# Shaping a minibinder for a Solirubrobacter diguanylate cyclase

An arginine near the target's N-terminus offers a binder two kinds of contact: a charged tip and a long hydrocarbon stem. It sits in a loop beside a largely nonpolar helical patch on our target, a GGDEF-domain diguanylate cyclase from Solirubrobacter.

Target sequence: MNRRFVLPGPDVGRLLLDRLIAEGVRYGRDFALVRISVPLGTADAIAPLLSACLRDADVIVRWEADELLALLPATDRPGAERAAERLRECVDVKIAVGAAHWVGDTAYDLLARAEPKH

Starting binder, 91 residues: MDIEDLERFEEKYDEFVDNGFDENSDEDKAKVKELAKELLELADEVESDEEKKLYFEIAKKFVKLAIKIEDKELLALAKEAVSEFSDAFKQ

Folding the sequences together gives this model.
Amino acid sequence: MNRRFVLPGPDVGRLLLDRLIAEGVRYGRDFALVRISVPLGTADAIAPLLSACLRDADVIVRWEADELLALLPATDRPGAERAAERLRECVDVKIAVGAAHWVGDTAYDLLARAEPKH
Amino acid sequence: MDIEDLERFEEKYDEFVDNGFDENSDEDKAKVKELAKELLELADEVESDEEKKLYFEIAKKFVKLAIKIEDKELLALAKEAVSEFSDAFKQ
Repeated sequence: MNRRFVLPGPDVGRLLLDRLIAEGVRYGRDFALVRISVPLGTADAIAPLLSACLRDADVIVRWEADELLALLPATDRPGAERAAERLRECVDVKIAVGAAHWVGDTAYDLLARAEPKH
Repeated sequence: MDIEDLERFEEKYDEFVDNGFDENSDEDKAKVKELAKELLELADEVESDEEKKLYFEIAKKFVKLAIKIEDKELLALAKEAVSEFSDAFKQ
């Protein structure tokens, strides 16, 4: 069972985010996301480390050149806060993290509320 | 392979990095890249979940070092190592 880690791109991230929003609107399901700013050129090496600290159902993708996005299904506001703290502690590298729980937002507004905090 | 082979590799890494490693030395950086290549070759012999977890922990040390010393070649090698078994730690 040797599956190599692969970091999906922002197109995959947007598709999954739009799906989570649609499911939230239709079925009332909670979810959250976390934006993660990483040092220049390190995203591909840091992402597997962060993924190891997330649940199987969680997805991490590249969002910008030096920013990752974690999508957290079935996650309420306290869960989002715990996940953000866990991610900051998961790596021994300086990262900036911002989390937001979906409250009926558009994708744009949700992402804006998750602005990484330095 | 048994877990003790990985533990011995980790001890070798720790001793080298913890005892006077000079991030400005091309020779020292070349040595740690050789260790990273050795770690990558060991991946084919890793079988148990315990071995995968230790391998991943060792690979994380290489990522941390590569970022600290800003060495792109080491970072590329370290990225390959952490990509082998990262799912072994999923919660």

All structures and effects on binding here are computed estimates, untested by experiment. Each step makes replacements in the current lead, the best binder so far, which at first is the starting design.

## The faces of binder helices 3 and 4

Step 1 makes Lys60 to Val, Lys64 to Glu, Ile67 to Val and Glu80 to Trp. My read is a probable large loss in affinity. In the lead, Lys60 and Ile67 cover nonpolar target surface, while Lys64 and Glu80 form salt bridges with target Asp92 and Arg4. The variant has no reliable pose, perhaps because it trims that cover and removes both charge pairs.

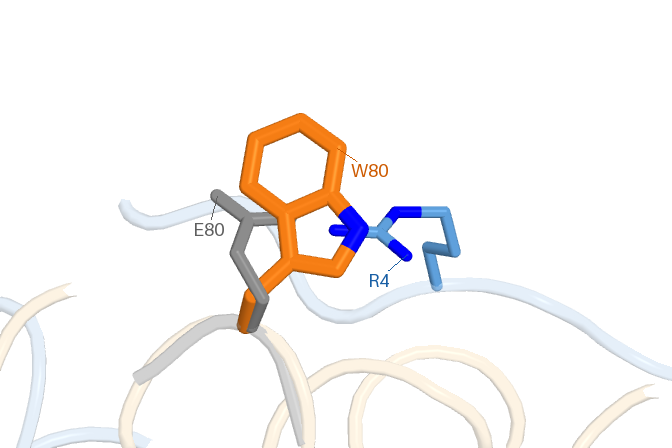
Glu80 to Trp near target Arg4, overlaid on the lead's pose, with the old side chain gray, the new one orange and the target blue. These views use one predicted model apiece and draw its polar contacts as dashes; a bond that most other predictions lack is treated as absent in the text.

Step 2 combines Lys52 to Ser, Leu75 to Phe, Ser83 to Trp and Ser86 to Tyr, which is predicted to reduce binding sharply. Ser83 makes a backbone hydrogen bond with target Phe5, and Ser86 rests against target Pro48. Large rings may not fit such close quarters, though the variant's placement is too uncertain to tell.

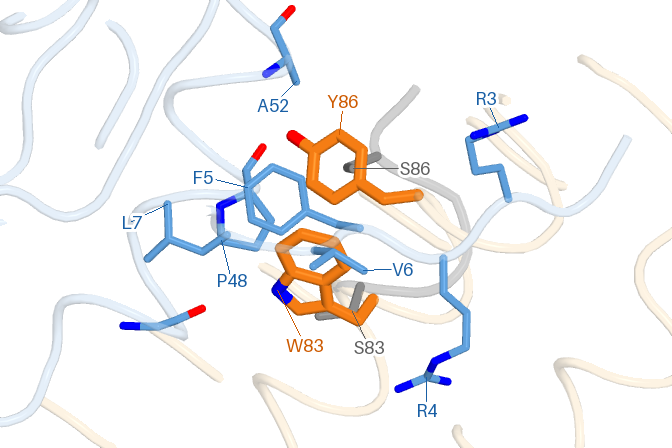
Ser83 to Trp and Ser86 to Tyr, overlaid on the lead's pose near target Phe5 and Pro48.

In step 3, Leu75 to Trp, Glu80 to Gln, Asp87 to Ala and Lys90 to Met are predicted to weaken binding greatly. No dependable complex emerges. Tryptophan may crowd target Thr42 and Ala45, where Leu75 sits, and methionine cannot reproduce Lys90's hydrogen bond to target Ser51.

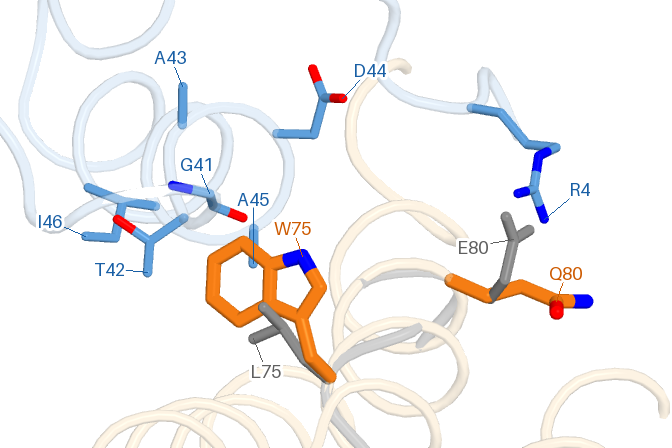
Leu75 to Trp and Glu80 to Gln, overlaid on the lead's pose near target Thr42, Ala45 and Arg4.

Step 4 brings Phe56 to Leu, Val63 to Trp, Lys64 to Arg and Phe89 to Trp. Predicted affinity falls far below the lead's. Val63 nestles against target Ala45 and Leu49, so its added bulk is one suspect, but four replacements and an unsettled pose leave the cause open.

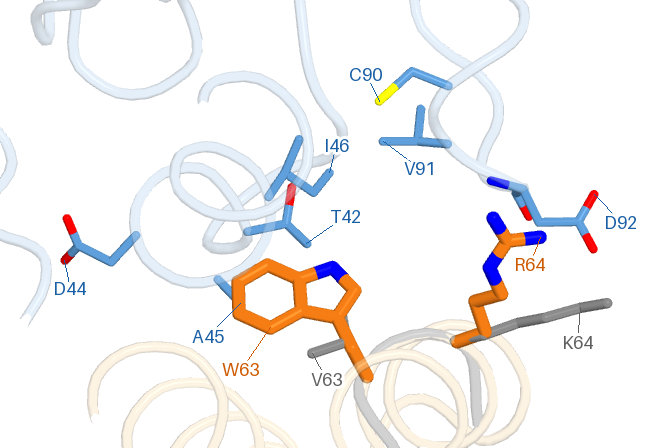
Val63 to Trp and Lys64 to Arg, overlaid on the lead's pose near target Ala45 and Asp92.

In step 5, when Val82 to Ala is introduced alone, modeled binding is much weaker. Valine packs against target Pro48 and Leu49, whereas alanine only grazes them. Binder Lys52 also loses its hydrogen bond to target Asn2. Valine's two methyl groups apparently fill space that helps seat the whole binder.

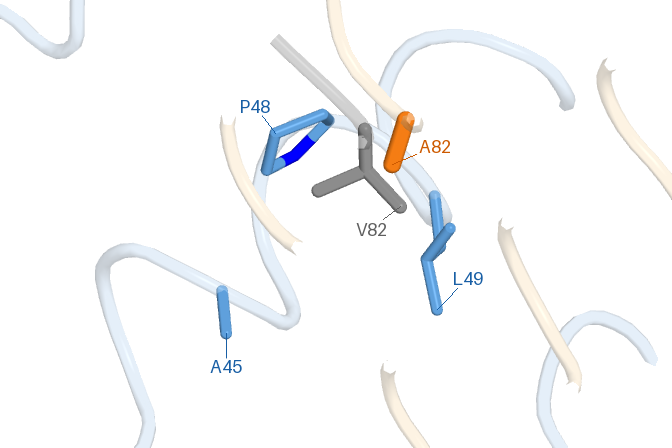
Val82 to Ala beside target Ala45, Pro48 and Leu49.

Step 6 makes Phe56 to Ala, Lys79 to Ser, Val82 to Met and Phe85 to Leu, and the interface is expected to become far weaker. The variant finds no convincing position. Shortening Phe56 and Lys79 plausibly uncovers target Ala52, Asp44 and Ala45, so we cannot judge methionine at 82 separately.

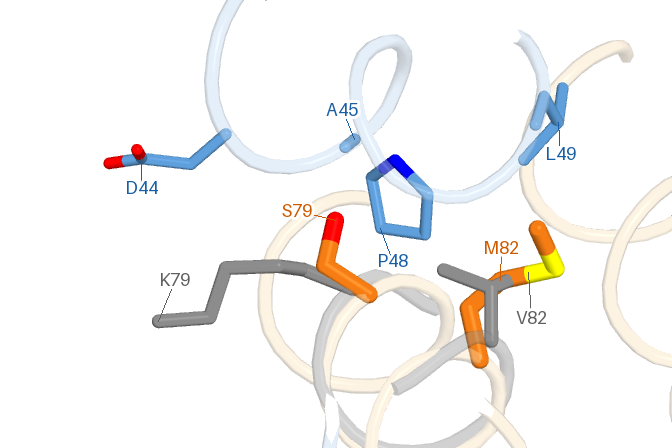
Lys79 to Ser and Val82 to Met, overlaid on the lead's pose near target Asp44, Ala45, Pro48 and Leu49.

## The target's N-terminal loop and its surroundings

Step 7 tries Glu80 to Ala, Glu84 to Asp and Phe85 to Leu. I read this as a likely steep drop in affinity. Both glutamates pair with target Arg4 in the lead. Alanine has no charge and aspartate has less reach, which may explain why the variant cannot be placed reliably.

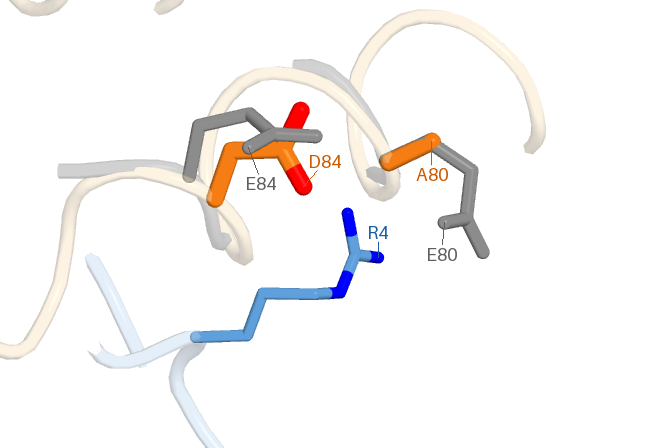
Glu84 to Asp and Glu80 to Ala, overlaid on the lead's pose near target Arg4.

Step 8 combines Leu75 to Met, Glu80 to Tyr, Glu84 to Met and Gln91 to Leu, whose predicted effect is to cut binding heavily. Target Arg4 loses both acidic partners at once. With no trustworthy pose, however, no single replacement can be blamed.

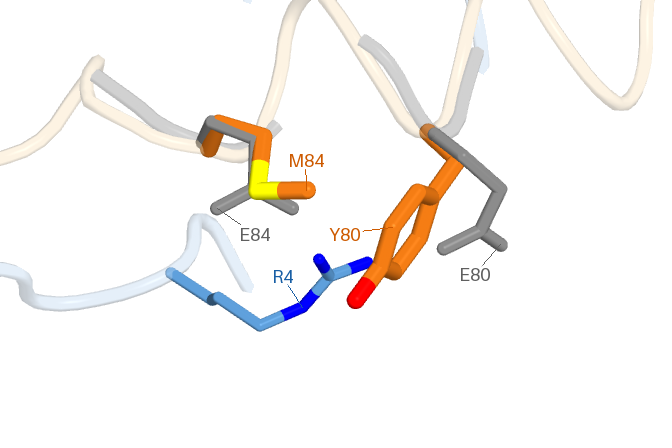
Glu80 to Tyr and Glu84 to Met, overlaid on the lead's pose near target Arg4.

In step 9, Lys52 to Arg, Asp87 to Ser, Phe89 to Gly and Gln91 to Met are computed to weaken binding severely, leaving the pose unresolved. The old contacts explain little: Asp87 and Phe89 only brush the target, and Gln91 bonds through its backbone. Glycine might loosen the end of helix 4.

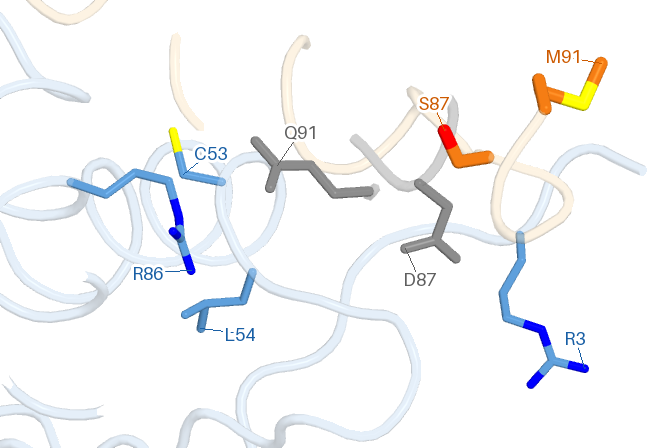
Asp87 to Ser and Gln91 to Met, overlaid on the lead's pose near target Arg3 and Leu54.

Step 10 brings Leu75 to Phe, Glu80 to Ile, Glu84 to Asp and Asp87 to Leu. Expected affinity is greatly diminished, and the complex is again uncertain. As in step 7, one partner of target Arg4 is neutralized and the other shortened, a possible shared cause.

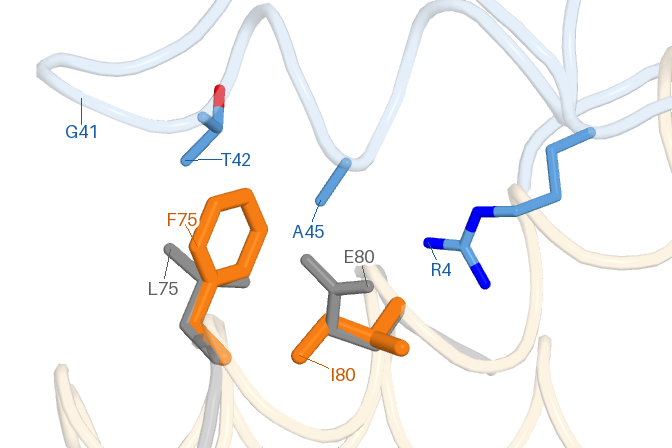
Leu75 to Phe and Glu80 to Ile, overlaid on the lead's pose near target Thr42, Ala45 and Arg4.

In step 11, with Ala59 to Gly, Glu84 to Met and Ala88 to Asp introduced, predicted binding improves, and this becomes the current lead. Met84 trades a salt bridge for packing against target Arg4, plausibly along its stem. The same replacement appeared in step 8, but here Glu80 remains. Positions 59 and 88 make no steady target contact, yet may contribute indirectly, so the credit stays shared.

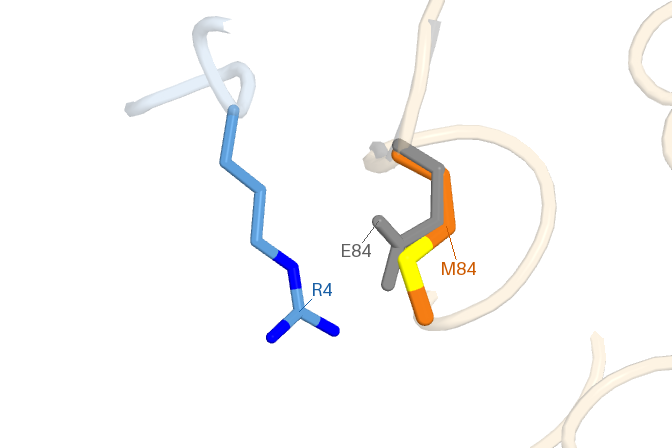
Glu84 to Met beside target Arg4.

## The binder's C-terminal end and the interface rim

Under step 12's Phe89 to Leu, the modeled interface becomes stronger, and the replacement is carried forward. Both side chains make only glancing contact with target Ala52. Next door, binder Lys90 stops packing against target Arg55, hydrogen-bonds to its backbone instead and gains contact with target Leu54. The smaller residue may let the binder's tail settle better.

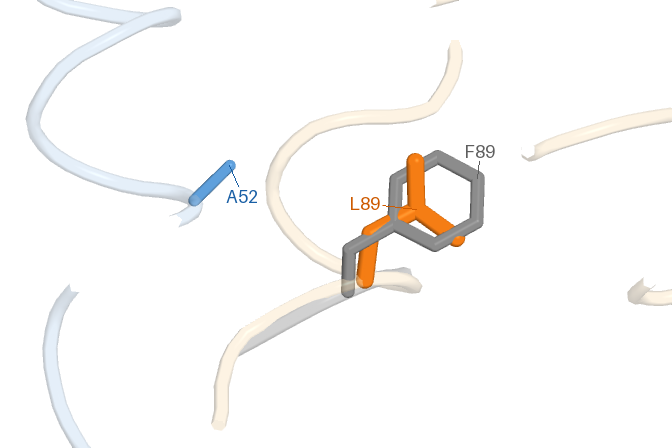
Phe89 to Leu beside target Ala52.

Step 13 changes the binder's own Leu54 to Lys. My read is probably no real difference in affinity, so the lead stays. Neither side chain at this helix 3 position keeps contact with the target.

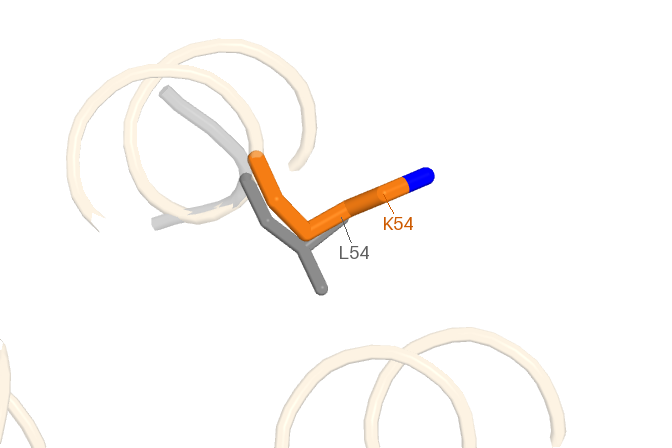
Binder Leu54 to Lys, with no target residue close enough to draw.

Step 14 combines Val63 to Ala, Ser83 to Phe, Asp87 to Val and Leu89 to Pro, which is predicted to reduce binding drastically. No credible pose remains. Alanine offers less to target Ala45 and Leu49, phenylalanine may crowd the backbone bond to target Phe5, and proline tends to break helices.

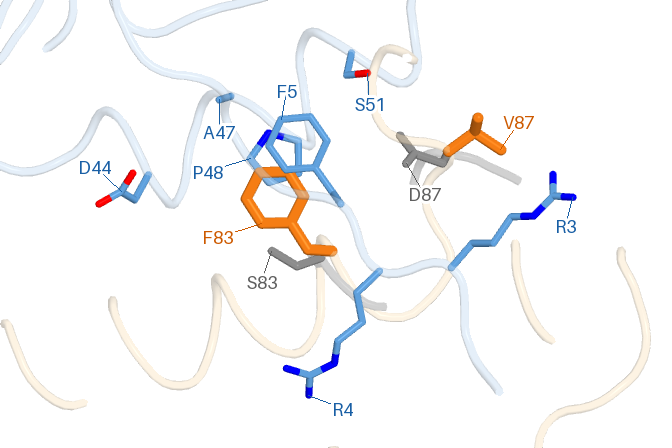
Ser83 to Phe and Asp87 to Val, overlaid on the lead's pose near target Arg4 and Phe5.

In step 15, Leu75 to Asn, Glu80 to Asp and Lys90 to Leu are predicted to weaken binding greatly, with no well-defined complex. Glu80 hardly reaches target Arg4 in this lead. Likelier causes are the polar replacement of Leu75 and the loss of Lys90's amine, a natural donor to the backbone of target Arg55 and Asp58.

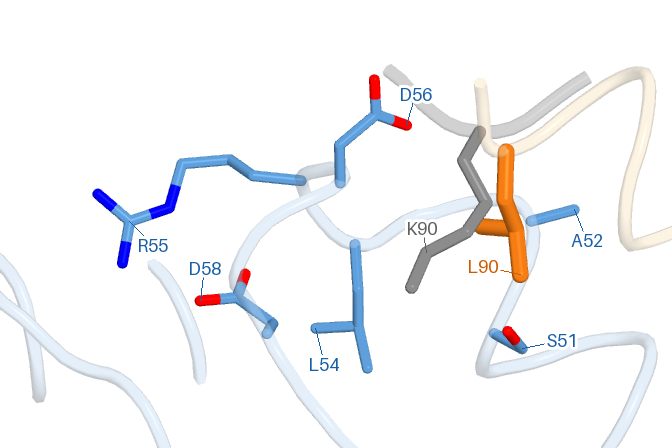
Lys90 to Leu, overlaid on the lead's pose near target Leu54, Arg55 and Asp58.

Step 16 brings Ser48 to Glu, Ser86 to Ala, Asp87 to Asn and Leu89 to Gln. Predicted affinity improves over the lead, and all four are kept. Asn87 retains aspartate's contact with target Phe5 and adds hydrogen bonds to the backbone of target Arg3 and Arg4, plausibly because an amide can donate as well as accept. Ala86 still rests on target Pro48, Gln89 packs more fully against target Ala52, and Glu48 has no lasting target contact. Their individual contributions remain unknown.

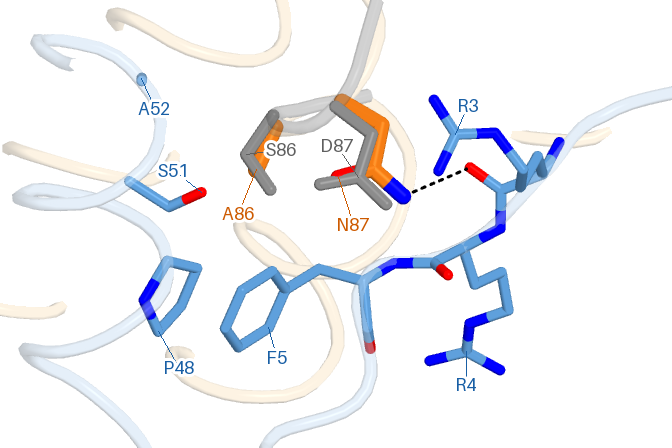
Asp87 to Asn and Ser86 to Ala beside target Arg3, Arg4, Phe5 and Pro48.

## The whole interface

The best design carries the replacements from steps 11, 12 and 16, with Gln superseding Leu at 89. It has a confidently modeled interface and is predicted to bind far better than the start.

Final binder: MDIEDLERFEEKYDEFVDNGFDENSDEDKAKVKELAKELLELADEVEEDEEKKLYFEIGKKFVKLAIKIEDKELLALAKEAVSMFANDQKQ

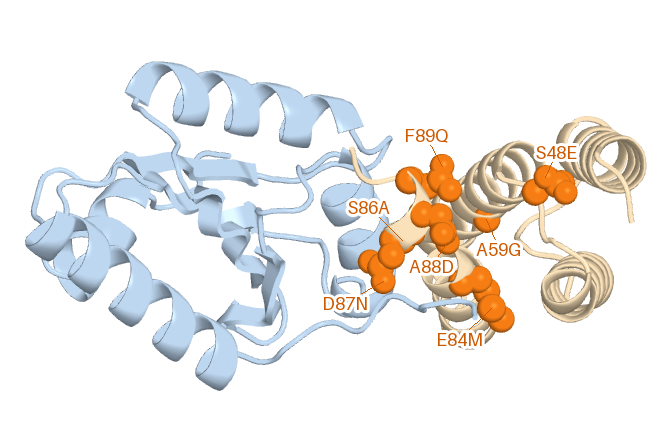
The final complex, with the target pale blue, the binder pale orange and side chains that differ from the start as orange spheres.

The predictions favor closely fitting nonpolar cover over target Thr42, Ala45, Ile46, Pro48, Leu49 and Ala52, supplied by binder Phe56, Val63, Ile67, Leu75, Val82 and Ala86, with help from Lys60 and Lys79. Val82 has the clearest individual support.

Around that patch, they favor mixed chemistry. Target Arg4 takes a salt bridge from Glu80 and packing from Met84. Binder Ser83, Asn87 and Lys90 hydrogen-bond to the target's loop backbones, and Lys64 pairs with target Asp92. Position 89 suits a medium-sized side chain such as Leu or Gln.

The models argue against shrinking Val82. More tentatively, since these replacements came only in groups, they disfavor large aromatics at 63, 75, 83 and 86, Gly or Pro at 89, and giving up Glu80 or Lys90.